Engineer: A methionine on a strand marks the site on our target, a nuclear transport factor 2 family protein from Actinomycetes.

The target sequence is: MAETATEDTRQCARRYFEAWTTGDTATAGAALHPDFQFSAGDMQIDGRDAFLSAGAFPRDAVVTMVAEAYEGGVAFQMYDATLDGRTARIVEQLAVKDGLIVRSTFVTDMASFLALTGR

The starting 93-residue minibinder is: GAEEAERILEAAASPEEGFWATMARLEELVELLNREYLRAHDALRLFMLKGQGYSVRMKYEKTGDEEEARRKYVELIRRFREDLREFERRRRQ

Predicted complex (target, then binder):
Amino acid sequence: MAETATEDTRQCARRYFEAWTTGDTATAGAALHPDFQFSAGDMQIDGRDAFLSAGAFPRDAVVTMVAEAYEGGVAFQMYDATLDGRTARIVEQLAVKDGLIVRSTFVTDMASFLALTGR
Amino acid sequence: GAEEAERILEAAASPEEGFWATMARLEELVELLNREYLRAHDALRLFMLKGQGYSVRMKYEKTGDEEEARRKYVELIRRFREDLREFERRRRQ
Repeated sequence: MAETATEDTRQCARRYFEAWTTGDTATAGAALHPDFQFSAGDMQIDGRDAFLSAGAFPRDAVVTMVAEAYEGGVAFQMYDATLDGRTARIVEQLAVKDGLIVRSTFVTDMASFLALTGR
Repeated sequence: GAEEAERILEAAASPEEGFWATMARLEELVELLNREYLRAHDALRLFMLKGQGYSVRMKYEKTGDEEEARRKYVELIRRFREDLREFERRRRQ
């Protein structure tokens, strides 16, 4: 049973990653629970539709998976986002319940992320 | 730029502003920041503040609670002011 939950989580998280990194925002949005919460540092967005309306999936960066791990209802995806020769490394921890992502905790090195966005 | 932003912030924080005017000024600040300050400001922090604003608006659309929505918008506007002050500090020295 734990192996089945891990595999379900892996499939859900990989579908989400592949969708948003290739610009399939409809599929990426459909993977999120309506009450989805997105956290970065001490800030949190409540609600899937609020998250999507804020412009959740930038398209200009090339994204490469660096490492991934899945256990139970939790996924960790480490990836590099590169724009104009500048790279930021990001880790997202995703909580998955019943085939939908209910929470993402977004972690990045702030100095590298600011450089990516044209600081 | 900065003078325009400060004028918008002061108007939005006024207790004389109605709820819809306060909401419109938050949207004004987001657009100003996107247009004039995005390169010098943390894109993640801007994204988070925008998302929190949409969350407030969408909850208001479901509940009709104007007082809660106004209170939360005023808090977001104050956070924008703090971000603008930090941006100006880094840019100058």

How do they meet?

Analyst: Mainly through binder helix 3, which lies across the target's strands and helices, including that methionine, M43. Every structure and binding effect here comes from computation, not experiment.

Engineer: Predict the consequence of the binder edits D42H and G51M for target engagement.

Analyst: Probably far weaker engagement, with no reliable pose. Binder loop residue D42 only grazes the target, while G51 on helix 3 lies just off target I45, A50 and A54. Methionine may not fit where glycine does, though neither edit is isolated.

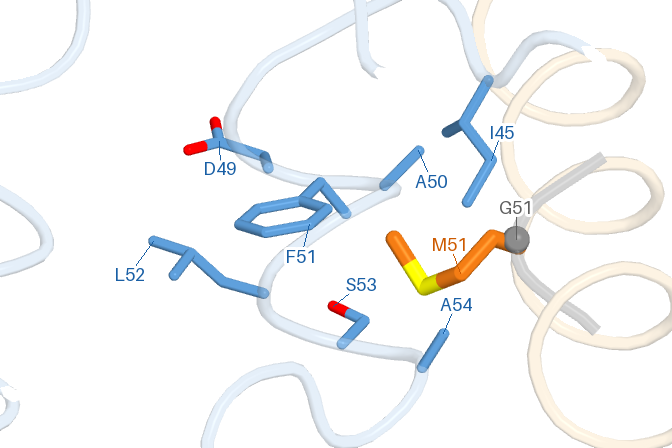
G51M on the earlier pose near target I45, A50 and A54, with the old side chain gray, the new orange and target residues blue. Here and below, any dashes link polar atoms that lie close in one sampled model; the text goes by what most predictions agree on, which may be fewer bonds.

Engineer: Might the H41S and L44W mutant be expected to bind more poorly?

Analyst: No; predicted binding is similar, so the starting design stays. On helix 3, tryptophan keeps leucine's contacts with target A40, F106 and F113 and adds F38 and L114. Binder loop residue S41 gains a backbone hydrogen bond to target T117. Losses elsewhere, including binder Q52's hydrogen bond, may offset these gains.

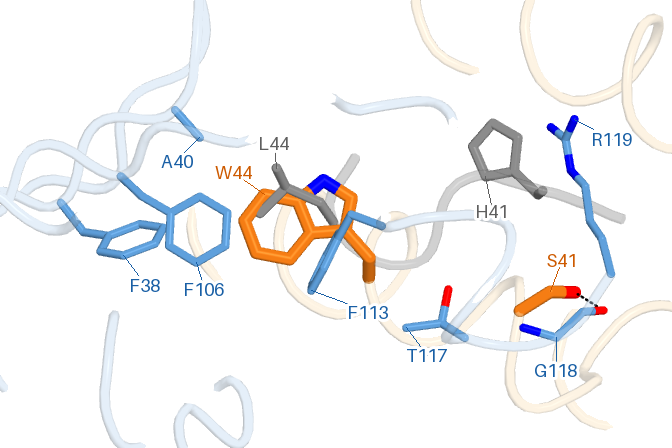
L44W and H41S with target F38, A40, F106, F113 and T117.

Engineer: True or false: compared with the current lead, K50I with G51R changes binding very little.

Analyst: False; predicted binding deteriorates sharply, leaving no trustworthy pose. Binder K50 originally rests against target A54, which G51 also approaches. Crowding at the glycine is again plausible, but losing the lysine could contribute.

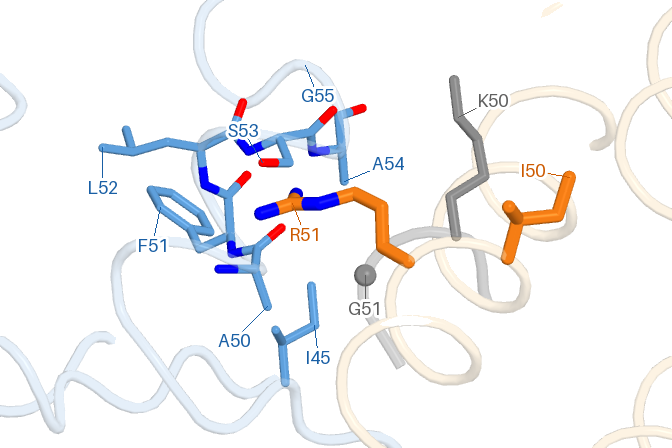
G51R and K50I on the earlier pose, near target I45, A50 and A54.

Engineer: Does binding get worse or better with F47V and R79W?

Analyst: Worse, the prediction says, and the pose is uncertain. Binder F47, on helix 3, nestles among target F38, I45, F51, A54, G55 and A56. Valine is probably too short to fill that hydrophobic pocket. Binder R79, on helix 4, only brushes target M43, although tryptophan there might also interfere.

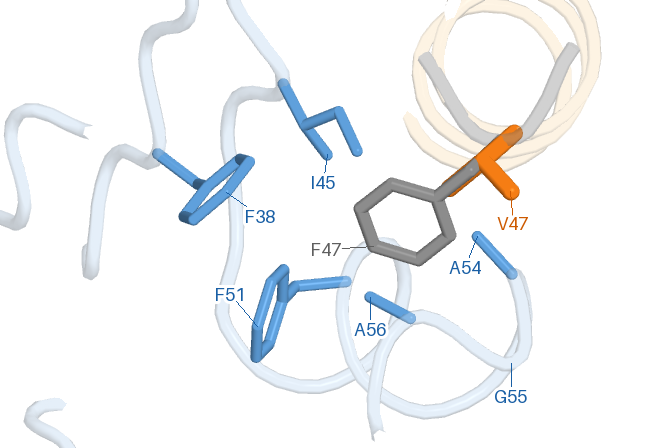
F47V among target F38, I45, F51 and A54.

Engineer: So if I introduce F47R and M58R, does binding go down?

Analyst: Yes, it is predicted to drop steeply, with no dependable pose. Arginine at binder position 47 would bring charge into a nonpolar pocket, usually a costly move. The mutant also gives up M58, farther along helix 3, which leans on target D49 and A50.

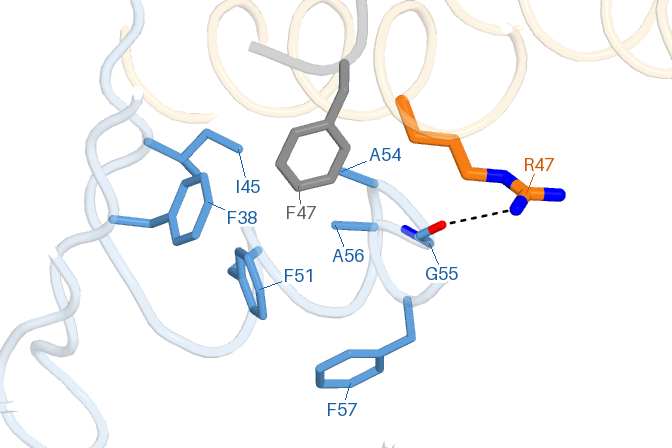
F47R with target F38, I45, F51 and F57.

Engineer: Do F47K and M58Y weaken or strengthen the binder's grip?

Analyst: They weaken the modelled grip, and the new contacts are unclear. Lysine's thin, charged chain seems a poor substitute for a ring beside target F38 and F51, but the tyrosine's effect cannot be separated out.

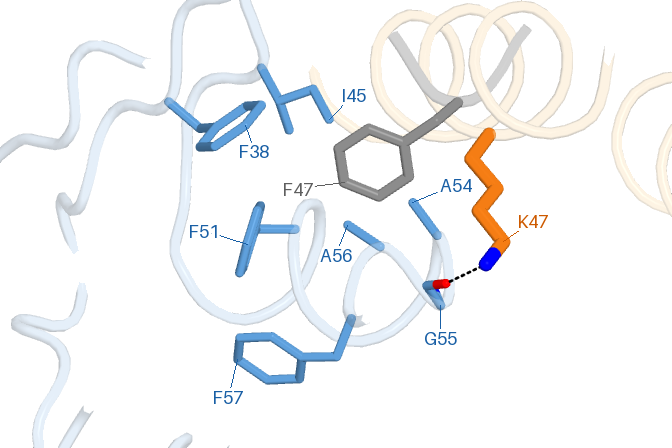
F47K with target F38, I45 and F51.

Engineer: Predict what R45I with M58K does to engagement.

Analyst: Probably weaker engagement. Both edits replace long, flexible helix 3 side chains, R45 against target M43 and M58 against target D49 and A50. Lysine could in principle pair with that aspartate, but there is no credible pose to support this.

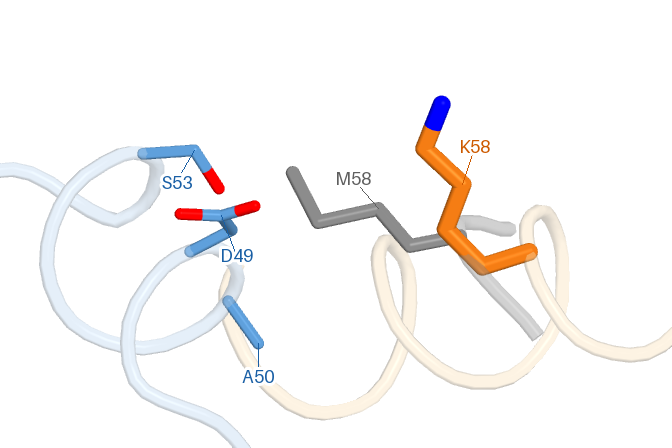
M58K near target D49, A50 and S53.

Engineer: Might the A43P and L49K mutant bind more poorly?

Analyst: No; it is expected to bind better, and becomes the current lead. Proline touches target T117 as alanine did, while lysine loosens leucine's contact with target M43. Those contacts don't explain the gain. Proline often suits a helix's first turn, so it may steady the start of binder helix 3.

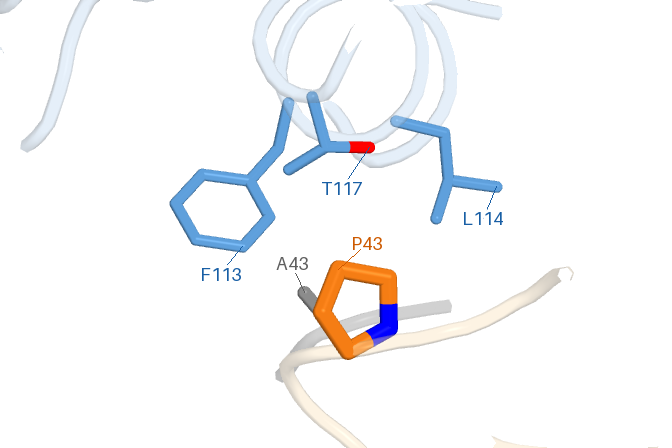
A43P beside target F113, L114 and T117.

Engineer: True or false: A40G, D42F and F47R together change binding very little.

Analyst: False; computed binding deteriorates greatly, and no clear pose emerges. In the current lead, A40 on helix 2 skims target R119, and D42 rests on target L114. Charge in the pocket that binder F47 fills is again a suspect, though either companion edit could add harm.

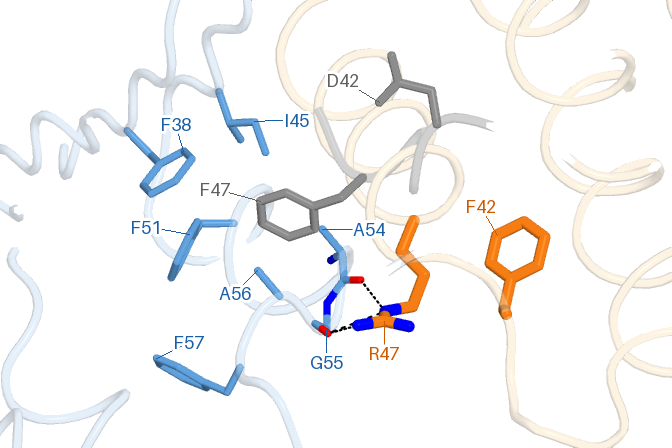
F47R and D42F with target F38, I45 and F51.

Engineer: Is binding worse or better with K49L and M58E?

Analyst: Most likely neither, by prediction, so the current lead stands. Leucine restores packing against target M43, whereas glutamate puts negative charge beside target D49. A gain and a penalty may cancel, or both may be small.

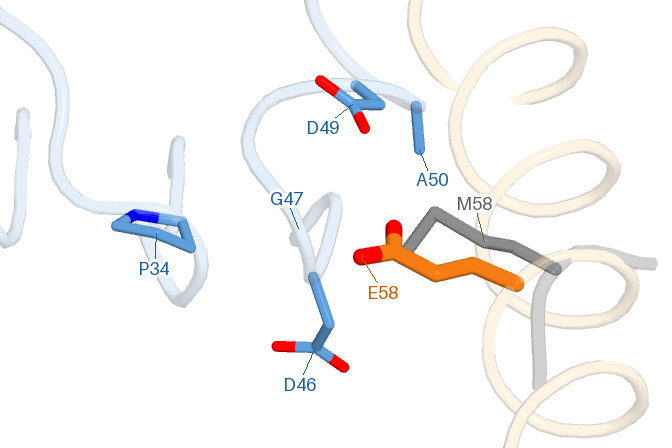
M58E near target D46, G47, D49 and A50.

Engineer: If I introduce F47R and K50R, does binding go down?

Analyst: Yes, a large drop is predicted, without a settled pose. K50R is a conservative swap at a position only lightly touching target A54 in the current lead. Suspicion therefore falls mostly on trading binder F47's ring for a charge.

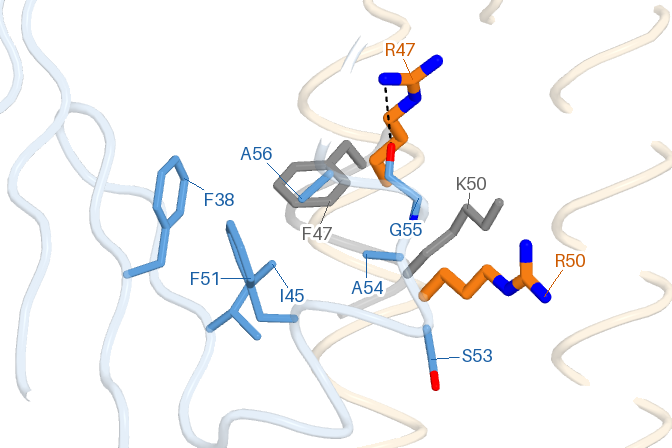
F47R and K50R with target F38, F51, S53 and A54.

Engineer: Do P43M, R45M and Q52Y weaken or strengthen the grip?

Analyst: They weaken it greatly in the model, which cannot place the binder reliably. In the current lead, P43 meets target T117, R45 meets target M43, and Q52, on helix 3, hydrogen-bonds to the backbone of target Q44. A rigid tyrosine may be unable to reproduce that bond, but any of these edits could be responsible.

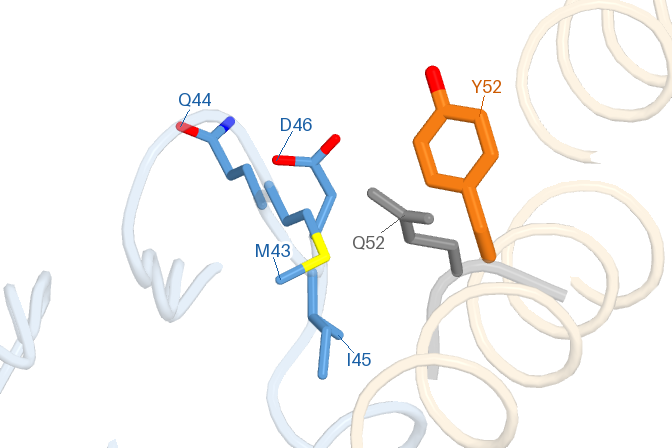
Q52Y on the earlier pose, beside target M43, Q44, I45 and D46.

Engineer: Predict the consequence of K50G, G51N and Q52I.

Analyst: Probably much weaker engagement, with no convincing pose. Glycine could loosen binder helix 3, asparagine adds bulk facing target I45, A50 and A54, and isoleucine's side chain cannot hydrogen-bond to target Q44. Each is a plausible cause.

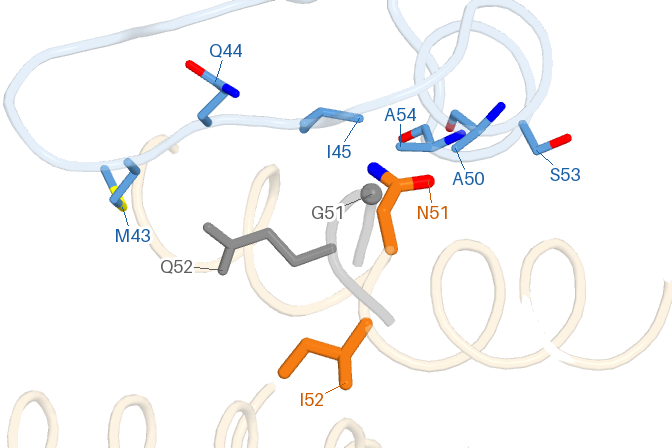
G51N and Q52I on the earlier pose, near target Q44, I45, A50 and A54.

Engineer: Might the L32E, L44F and L46A mutant bind more poorly?

Analyst: No; better binding is expected, and all three edits enter the current lead. Phenylalanine keeps leucine's contacts with target A40, F106, M110 and F113 and also reaches F38 and M43. Binder K50 settles against target A54 too. Binder positions 32, on helix 2, and 46, on helix 3, make no lasting target contact before or after. Fuller packing in the aromatic patch is thus the likeliest explanation, though L44F is never tried alone.

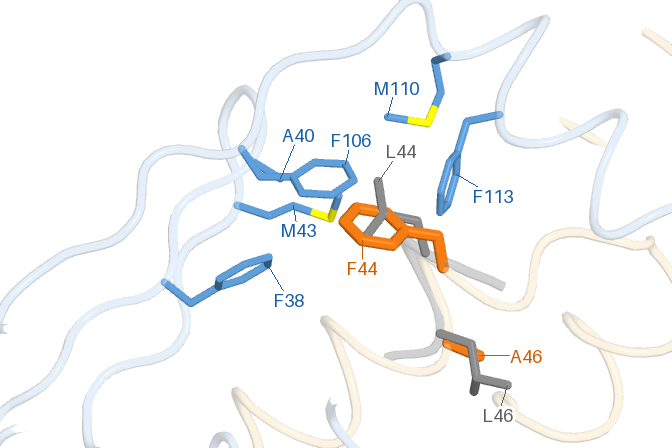
L44F and L46A with target F38, M43, F106, M110 and F113.

Engineer: True or false: M58E with E82R changes binding very little.

Analyst: False; predicted binding deteriorates. Glutamate touches target G47 and hydrogen-bonds to the backbone of target A50, but replaces methionine's packing on target D49 with a like charge. Binder position 82, on helix 4, stays off the interface. Repulsion may outweigh the gains, which include a salt bridge from binder K62 to target D35.

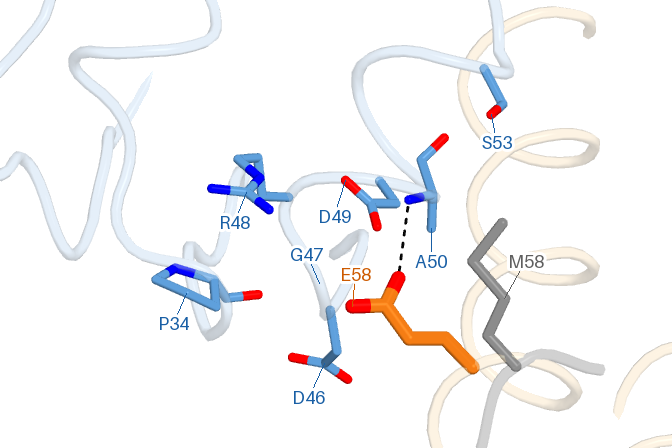
M58E with target G47, R48, D49 and A50.

Engineer: Does binding get worse or better with M58E and V74I?

Analyst: Worse, by prediction. Glutamate makes the same contacts, including the close approach to target D49, and binder position 74, on helix 4, has no steady contact either way. That points toward M58E. Its neutral result alongside K49L might reflect compensation by the leucine.

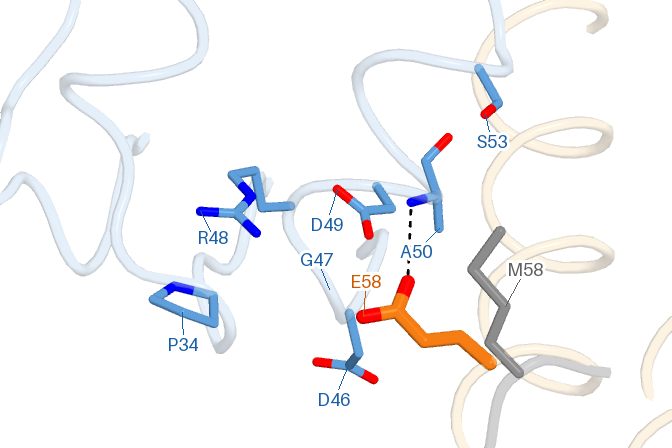
M58E beside target G47, D49, A50 and S53.

Engineer: So if I introduce F44P and M58Q, does binding go down?

Analyst: Yes, modelled binding drops sharply and the pose shifts. Of the ring's target partners, proline keeps only F113, while picking up T117. Binder M48 loses target F38 and A40, and glutamine at binder position 58 turns to hydrogen-bond with the backbone of target D46. Emptying the aromatic patch probably hurts, and consecutive prolines may distort the helix.

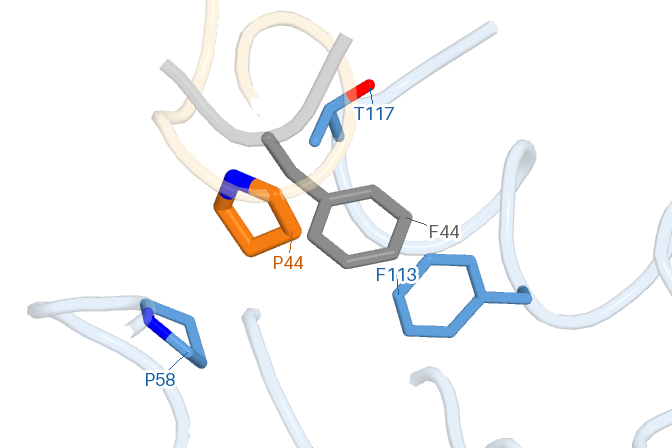
F44P with the old binder laid onto the new pose, near target P58, F113 and T117.

Engineer: Do K49V and Y54S weaken or strengthen the grip?

Analyst: They strengthen the predicted grip, and both are carried forward. On helix 3, tyrosine lies against target A50, S53 and A54; serine keeps the A50 contact and hydrogen-bonds to S53. Valine gives up lysine's faint touch on target M43, which binder F80, from helix 4, now contacts. The polar bond, the new packing or both could account for the gain.

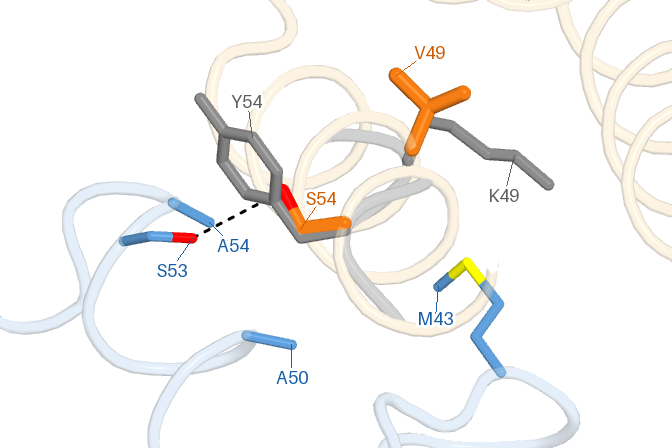
Y54S and K49V with target M43, A50, S53 and A54.

Engineer: Which design comes out best overall?

Analyst: That last mutant, which carries L32E, A43P, L44F, L46A, L49V and Y54S relative to the start. It is predicted to bind far better than the starting design, with a confidently modelled interface.

Its sequence is: GAEEAERILEAAASPEEGFWATMARLEELVEELNREYLRAHDPFRAFMVKGQGSSVRMKYEKTGDEEEARRKYVELIRRFREDLREFERRRRQ

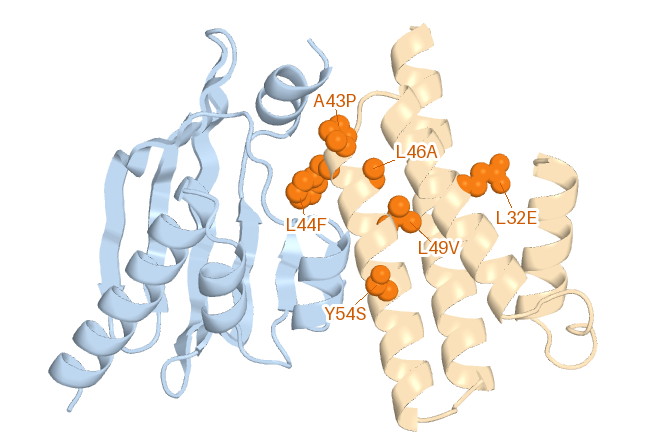
The final complex, with the target pale blue, the binder pale orange and side chains that differ from the start as orange spheres.

Engineer: What does this target want from a binder?

Analyst: The predictions favor a helix with a hydrophobic center. Binder F47 fills the pocket around target F38, I45 and F51, binder F44 covers the patch around target F106 and F113, and binder M48 lies along the strands. Tryptophan also appears tolerated at position 44, and proline suits position 43.

Around that center, the favored design is polar: binder Q52 and S55 hydrogen-bond to the target backbone at Q44 and D46, and binder S54 bonds to target S53. It keeps a tiny glycine at position 51 and an uncharged methionine at 58, while binder F80 covers target M43.

Because the edits come in groups, individual lessons remain inferences. Still, the predictions argue against small or charged residues at binder position 47, added bulk at 51, proline at 44, losing the hydrogen bond at 52, and charge at 58, where an acid faces target D49.